Biochemist: How does the starting nanobody sit on its target, a Streptomyces HTH hxlR-type domain-containing protein?

Target: MQRMADRPIAKVLDTLSRRWSIPVIYAVAEGRCRFNDLHRHLEGINHKVLIETVYRLQRDGYLDGPLTAPGGRGRTEAPPYALTGLGWQLWGLIEDIDKWSKEREQYLVRAPAEFDRLAR

Starting binder: QVQLVESGGGSVQPGESLRLSCQASGRISSMYLMAWYRQAPGKQRELVARINKRGNTAYGDSAWGRFTISRDNTRNTVYLQMTSLNVEDTAVYYCNGIEVSKSDPYKADQYWGRGTQVTVSS

This is the structural model for those sequences.
């Protein structure tokens, strides 16, 4: 019997729940393709956390970059980060959730406020 | 294999409007993403607007409130309606498309047009 935690949806949700995964995906989708540009754009992220975030996204198959790109040796400029086909599809799902939540923001705020009021 | 050809660029005065068109040689209904980018002399290329397969749109900071992206799948064309243009909008505008492979989900093909010049000067 396959456990719910081993299902593909759980793996996707784990990626999306990490603090910087969505911001990095958005920044790369917008054309920010270099590590230093990402670091400047993503206010508040430290260097180590950005390294770990891009590494995890590459490992999970959403991002290509220096570890997976063909390239020369020595001091050759590292290839830019880019979303994979899977990364673009994940980006599309994130965009749909973002639009859905923005259009319904008043209801998403109202429900817990009303619940908390009644539970007092 | 898809070719993208931009048109509609030109010279205008501040406050005027332009409508850019991007004609695709293939069906844009198969494109996961269509976008407009721009590049001013000496600057990095930046996102202006994007529209995904479902019609969801997003805009770069420089375009907010002034530009509108749309697509017409029957004409295989993507549009950028630009209003309230200013000198800072002077750039080459590029059409971009992303096609995701059905047979290999790790593959995406990216297509770029050659660009169309927009010049805003008094």
């Amino acid at each position: 019997m396959q456990r719910m935690a081993d299902r593909p949806i759980a793996k996707v949700l784990d990626t999306l729940s990490r603090r910087w995964s969505i911001p990095v995906i958005y920044a790369v989708a917008e054309g920010r393709c270099r590590f230093n540009d990402l670091h400047r754009h993503l206010e508040g992220i430290n260097h180590k956390v950005l390294i770990e975030t891009v590494y995890r996204l590459q490992r999970d198959g959403y991002l290509d970059g220096p570890l997976t790109a063909p390239g020369g040796r020595g001091r050759t400029e590292a290839p830019p980060y880019a979303l994979t086909g899977l990364g673009w599809q994940l980006w599309g799902l994130i965009e749909d959730i973002d639009k859905w939540s923005k259009e319904r923001e008043q209801y998403l705020v109202r429900a817990p406020a009303e619940f908390d009021r009644l539970a007092r | 294999q898809v070719q993208l050809v931009e048109s509609g660029g030109g010279s205008v005065q501040p406050g005027e409007s332009l409508r850019l068109s991007c004609q695709a040689s293939g069906r844009i209904s198969s494109m996961y993403l269509m976008a407009w980018y721009r590049q001013a002399p000496g600057k990095q290329r930046e996102l202006v607007a994007r529209i995904n397969k479902r019609g969801n749109t997003a805009y770069g900071d420089s375009a907010w409130g002034r530009f509108t992206i749309s697509r017409d799948n029957t004409r295989n064309t993507v549009y950028l309606q630009m209003t309230s243009l200013n000198v800072e909008d002077t750039a080459v505008y590029y059409c971009n498309g992303i096609e995701v492979s059905k047979s290999d989900p790790y593959k995406a093909d990216q297509y770029w047009g050659r660009g169309t010049q927009v010049t805003v000067s008094s």

Structural biologist: The binder's Tyr32 and Leu33 (CDR1) rest against target Trp88 and Trp91. CDR2 reaches target Glu95 and Asp96, while CDR3 meets Trp88 and the backbone of Gly85 and Leu86. Numbering is sequential along each chain. All structures and outcomes here are computed, without experimental confirmation.

Biochemist: Take the binder substitutions Tyr32→His/Tyr106→His/Ala108→Val. Tyr32 hydrogen-bonds to the target backbone; in CDR3, Tyr106 lies against target Gly61 and Leu86, and Ala108 grazes Thr84. Would these compromise the hold?

Structural biologist: Yes, the predicted hold weakens, so the starting design stays. No reliable pose emerges to explain why.

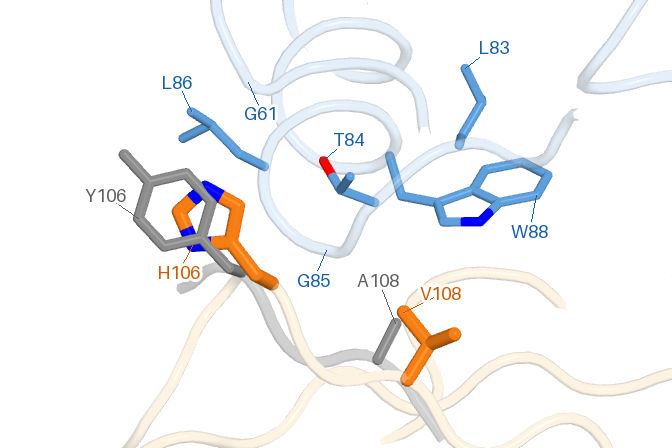
Tyr106→His/Ala108→Val near target Gly61, Thr84 and Leu86, with old side chains gray, new ones orange and target residues blue. In every panel, a dashed line is a polar contact in that particular model; the description keeps to bonds found in a majority of the models.

Biochemist: Assume Tyr32→Phe/Ala58→Arg/Pro105→Ile. Tyr32 covers both target tryptophans, Ala58 (CDR2) grazes target Glu95, and Pro105 (CDR3) bonds to target Leu86's backbone. Does binding drop?

Structural biologist: No, it's predicted to rise, making this the best design so far. Phe32 keeps the tryptophan packing without the hydrogen bonds, Arg58 forms a salt bridge with target Glu95, and Ile105 adds packing against target Leu86. Charge pairing and hydrophobic burial may both contribute.

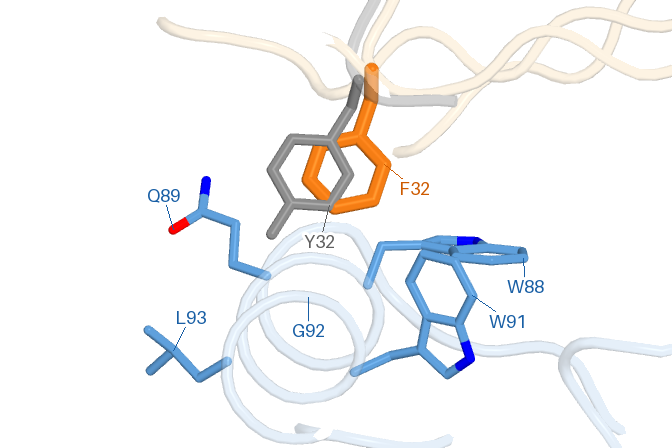
Tyr32→Phe beside target Trp88, Gln89 and Trp91.

Biochemist: Does Phe32→Thr/Arg54→Lys/Ala108→Thr improve binding? Phe32 covers target Trp88, Gln89 and Trp91, Arg54 (CDR2) pairs with target Asp96, and Ala108 skims the surface.

Structural biologist: No, predicted binding worsens. Lys54 keeps the salt bridge, but Thr32 makes no lasting contact, so the missing ring is the likeliest cause.

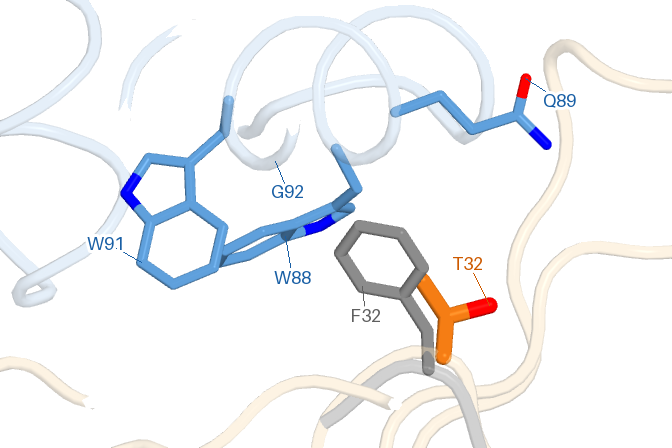
Phe32→Thr beside target Trp88, Gln89 and Trp91.

Biochemist: Would Leu33→Gly/Asn56→Asp/Ile98→Tyr lose grip? Leu33 and Ile98 (CDR3) touch target Trp88, and Asn56 (CDR2) hydrogen-bonds to target Lys99.

Structural biologist: Yes, the modelled grip loosens greatly, with no dependable pose. Tyr98 might crowd target Trp88, and Asp56 might repel target Asp96.

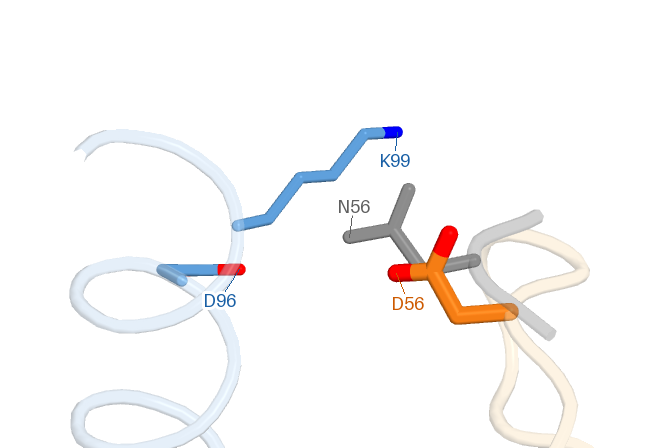
Asn56→Asp near target Asp96 and Lys99.

Biochemist: In Arg50→Met/Arg54→Val/Tyr106→Ser, the outgoing CDR2 arginines pair with target Glu95 and Asp96, and the tyrosine touches target Gly61, Thr84 and Leu86. Does this candidate bind more tightly or more loosely?

Structural biologist: Neither; it's predicted to bind about as well, and isn't kept. Met50 still meets target Trp91, and Ser106 retains the backbone bond to target Gly85. The lost contacts may be dispensable, or offset as framework residues Tyr37 and Leu47 engage target Glu30.

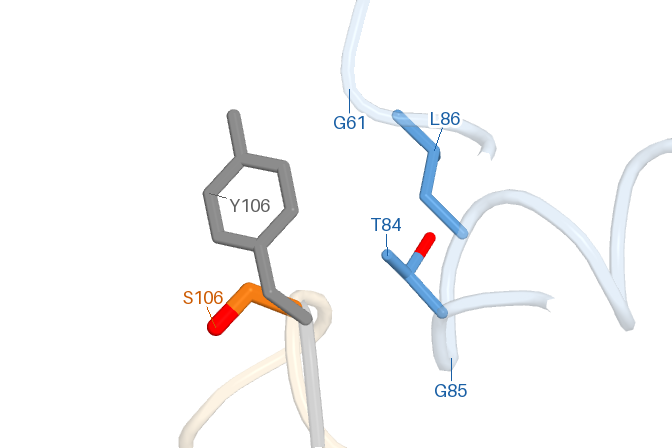
Tyr106→Ser near target Gly61, Gly85 and Leu86.

Biochemist: Is Leu33→Ser/Arg54→Gly/Ser103→Val tighter or looser than the best design so far? Leu33 touches both target tryptophans, Arg54 pairs with target Asp96, and Ser103 (CDR3) has no stable partner.

Structural biologist: Neither; predicted affinity roughly matches, so nothing carries forward. None of the new residues holds a contact, suggesting Leu33 and Arg54 are expendable.

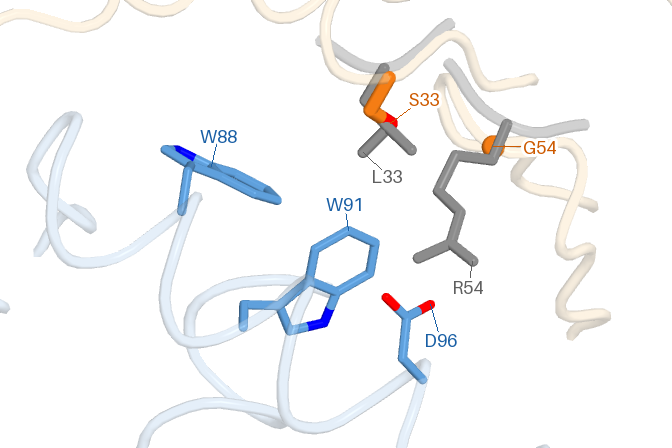
Leu33→Ser/Arg54→Gly near target Trp88, Trp91 and Asp96.

Biochemist: Would Phe32→Leu/Asn56→Ser/Ile105→Thr compromise the hold? The current residues meet the target's tryptophans, Lys99 and Leu86, respectively.

Structural biologist: Yes, the computed hold weakens. Leu32 misses target Trp91, while Ser56 and Thr105 only brush the surface. Any of these losses could matter.

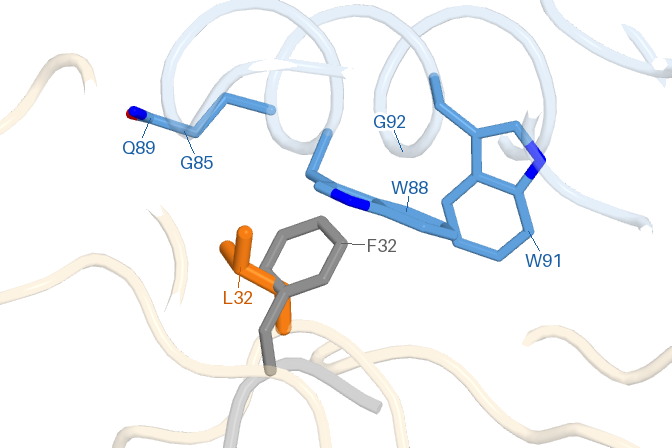
Phe32→Leu beside target Trp88, Gln89 and Trp91.

Biochemist: Assume Leu33→Ser/Ile98→Val/Val100→Ile. Leu33 and Ile98 lean on target Trp88, and Val100 (CDR3) on target Gly85. Does binding drop?

Structural biologist: No, it's predicted to rise, and all three carry forward. Ser33 loses contact, Val98 still meets target Trp88, and Ile100 spans target Gly85, Trp88 and Gln89. The binder's Arg50 trades target Glu95 for Trp88 and Ala29's backbone. Fuller packing around that tryptophan plausibly explains the gain.

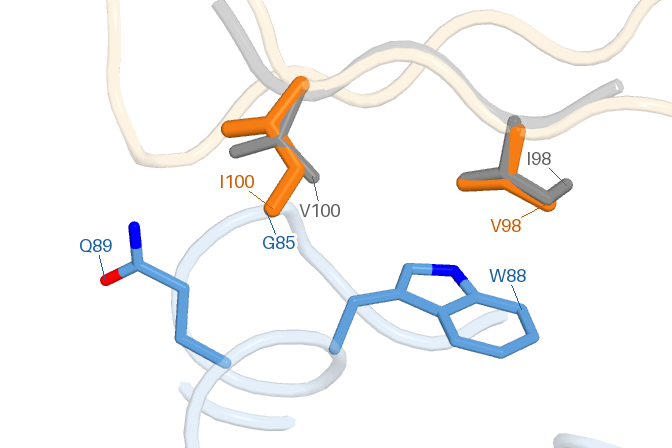
Val100→Ile/Ile98→Val beside target Gly85, Trp88 and Gln89.

Biochemist: Would Arg50→Trp/Arg58→Asn/Ile100→Tyr lose grip? Arg50 and Ile100 both touch target Trp88, while Arg58 engages target Tyr26, Glu95 and Asp98.

Structural biologist: Yes, the predicted grip loosens sharply. Without a trustworthy pose, I can only suspect crowding by the rings and the loss of salt bridges.

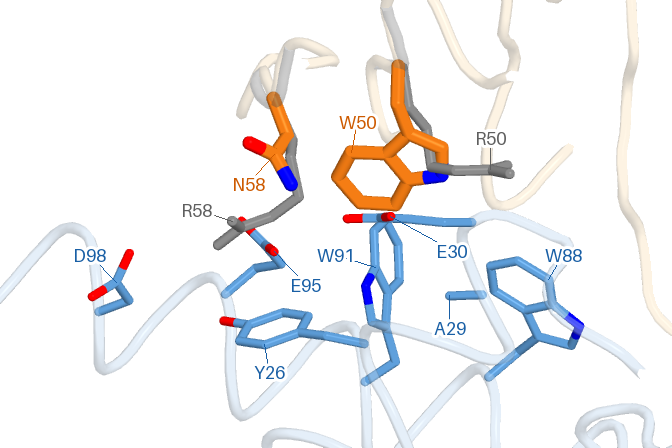
Arg50→Trp/Arg58→Asn laid onto the earlier design's pose, near target Tyr26, Trp88, Trp91 and Glu95.

Biochemist: Does Phe32→Trp/Arg54→Phe/Ala108→Pro improve binding? Phe32 covers the target tryptophans, Arg54 pairs with target Asp96, and Ala108 grazes target Thr84.

Structural biologist: No, predicted binding is far worse. Trp32 retains only target Gln89, and although Pro108 gains packing, Tyr106 loses its backbone bond to target Gly85. The larger ring may not fit, and proline may distort CDR3.

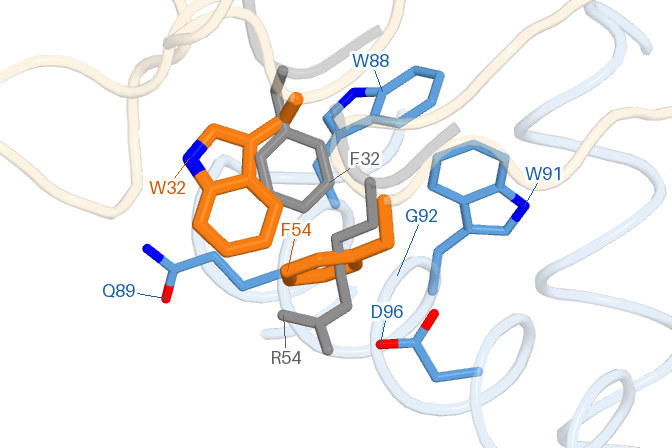
Phe32→Trp/Arg54→Phe near target Trp88, Trp91 and Asp96.

Biochemist: Does Thr57→Gly/Val98→Leu/Ala108→Ser bind more tightly or more loosely? Thr57 (CDR2) lacks a stable contact, Val98 touches target Trp88, and Ala108 skims it.

Structural biologist: Neither; computed binding is about level, so the best design so far stands. Leu98 and Ser108 behave like their predecessors, suggesting both positions tolerate conservative changes.

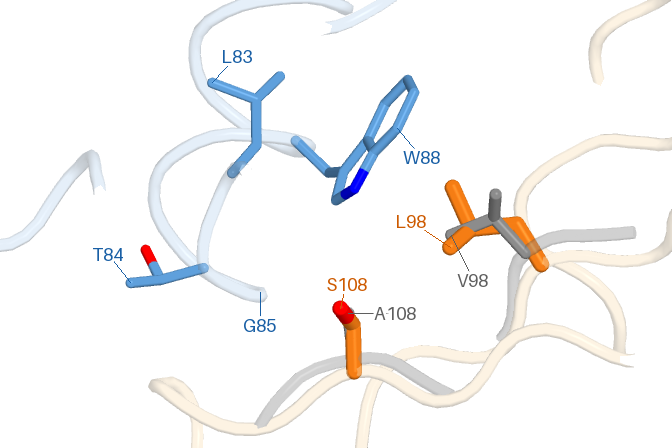
Ala108→Ser/Val98→Leu near target Thr84, Gly85 and Trp88.

Biochemist: Is Met31→Leu/Asn52→Thr/Asp109→Tyr tighter or looser? Asn52 (CDR2) touches target Trp91; Met31 (CDR1) and Asp109 (CDR3) make no lasting contact.

Structural biologist: Tighter, by prediction, and it becomes the best design so far. Thr52 still meets target Trp91, the other two remain unengaged, and Tyr106 loses some interactions. The contacts don't explain this gain.

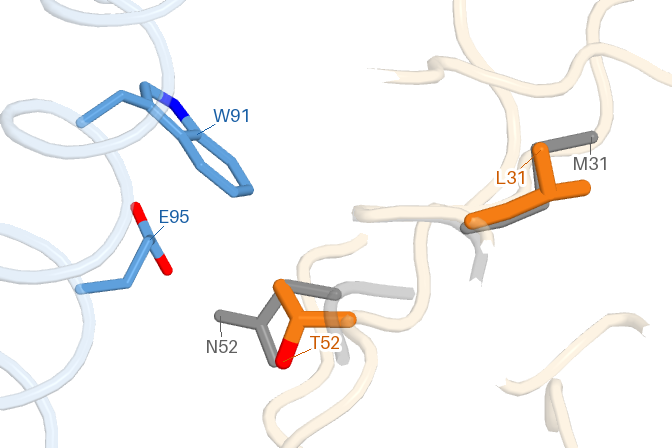
Asn52→Thr/Met31→Leu with target Trp91 and Glu95.

Biochemist: Would Arg58→Leu/Val98→Tyr/Ala108→His compromise the hold? Arg58 engages target Tyr26 and Glu95, while Val98 touches target Trp88 and Ala108 grazes it.

Structural biologist: Yes, the predicted hold is much weaker, with no reliable pose. Leucine cannot form the salt bridge, and tyrosine may again be too bulky at binder position 98.

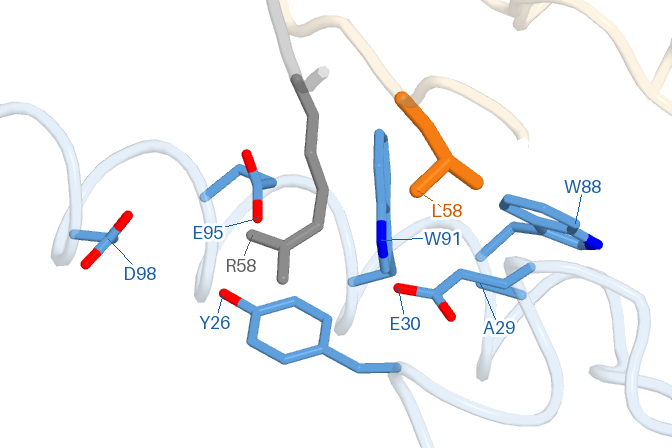
Arg58→Leu near target Tyr26, Glu95 and Asp98.

Biochemist: Assume Arg50→Tyr/Arg54→Lys/Arg58→Lys. Arg50 meets target Ala29 and both tryptophans; Arg54 and Arg58 pair with target Asp96 and Glu95. Does binding drop?

Structural biologist: Yes, it's predicted to drop. Tyr50 hydrogen-bonds to target Glu95 but gives up Ala29 and Trp88. Lys54 keeps its bridge, whereas Lys58 hardly reaches its partners, so positive charge alone may not suffice there.

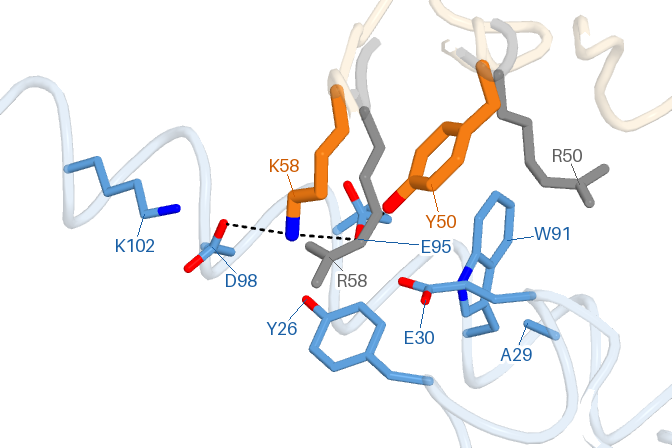
Arg58→Lys/Arg50→Tyr near target Tyr26, Trp91 and Glu95.

Biochemist: Would Asn56→Tyr/Val98→Trp/Ile100→Ser lose grip? Asn56 now hydrogen-bonds to target Asp96, and the other two rest against target Trp88.

Structural biologist: Yes, the modelled grip loosens greatly, leaving no credible pose. An oversized Trp98 and a small, polar Ser100 could both spoil the hydrophobic fit.

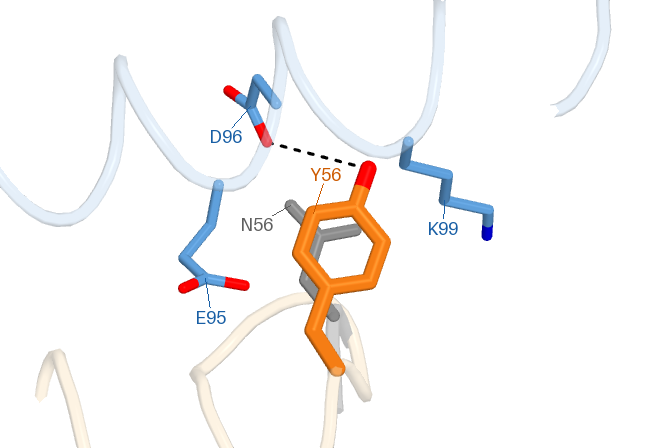
Asn56→Tyr near target Glu95, Asp96 and Lys99.

Biochemist: Does Asn56→Gln/Tyr106→Leu/Ala108→Leu improve binding? Asn56 bonds to target Asp96, Tyr106 touches target Gly61 and Leu86, and Ala108 skims target Thr84.

Structural biologist: No, predicted binding is far worse. Gln56 and Leu106 keep those partners, and Leu108 presses against target Thr84, but Ile100 loses target Trp88. Bulk at binder position 108 may displace CDR3, though the contacts hardly explain so large a fall.

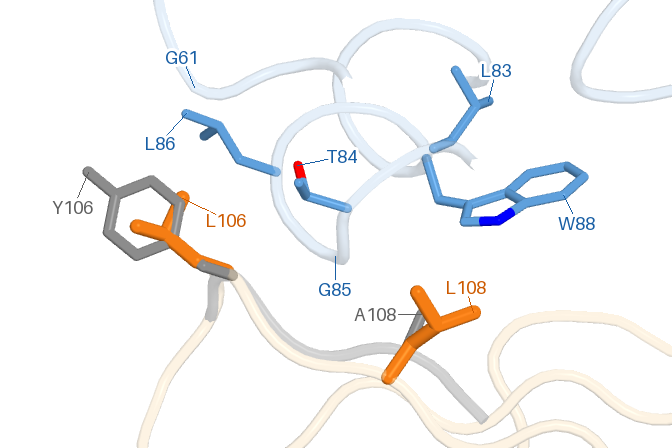
Tyr106→Leu/Ala108→Leu near target Gly61, Thr84, Leu86 and Trp88.

Biochemist: Which design is best overall?

Structural biologist: The one carrying Met31→Leu/Tyr32→Phe/Leu33→Ser/Asn52→Thr/Ala58→Arg/Ile98→Val/Val100→Ile/Pro105→Ile/Asp109→Tyr. It's predicted to bind far better than the start, with moderate confidence in its interface.

Its sequence: QVQLVESGGGSVQPGESLRLSCQASGRISSLFSMAWYRQAPGKQRELVARITKRGNTRYGDSAWGRFTISRDNTRNTVYLQMTSLNVEDTAVYYCNGVEISKSDIYKAYQYWGRGTQVTVSS

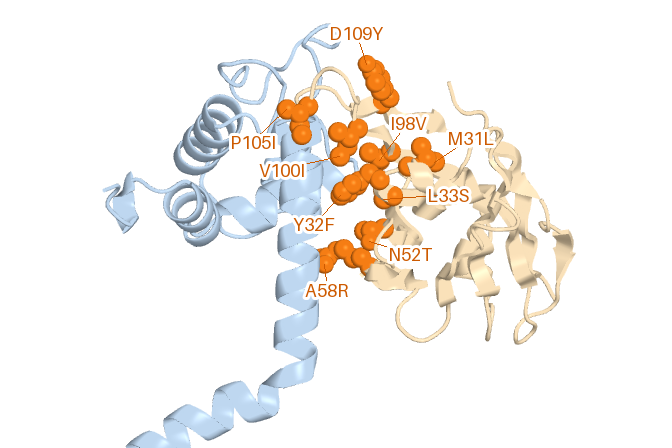
The final complex, with the target pale blue, the binder pale orange and side chains that differ from the start as orange spheres.

Biochemist: What does this target want from a binder?

Structural biologist: Because substitutions come in groups, individual preferences are inferences. The predictions chiefly favor snug packing around target Trp88 and Trp91, using phenylalanine at binder position 32 and aliphatic side chains at 98 and 100, supported by Arg50 and Thr52. They also favor Arg58 against target Tyr26 and Glu95, Asn56 hydrogen-bonding to target Asp96, and Ile105 combining backbone bonds with packing at target Leu86. Binder positions 33 and 54 appear forgiving.

The predictions disfavor aromatics at binder positions 98 and 100, serine at 100, smaller or larger replacements for Phe32, giving up Arg58, and anything bigger than alanine or serine at 108.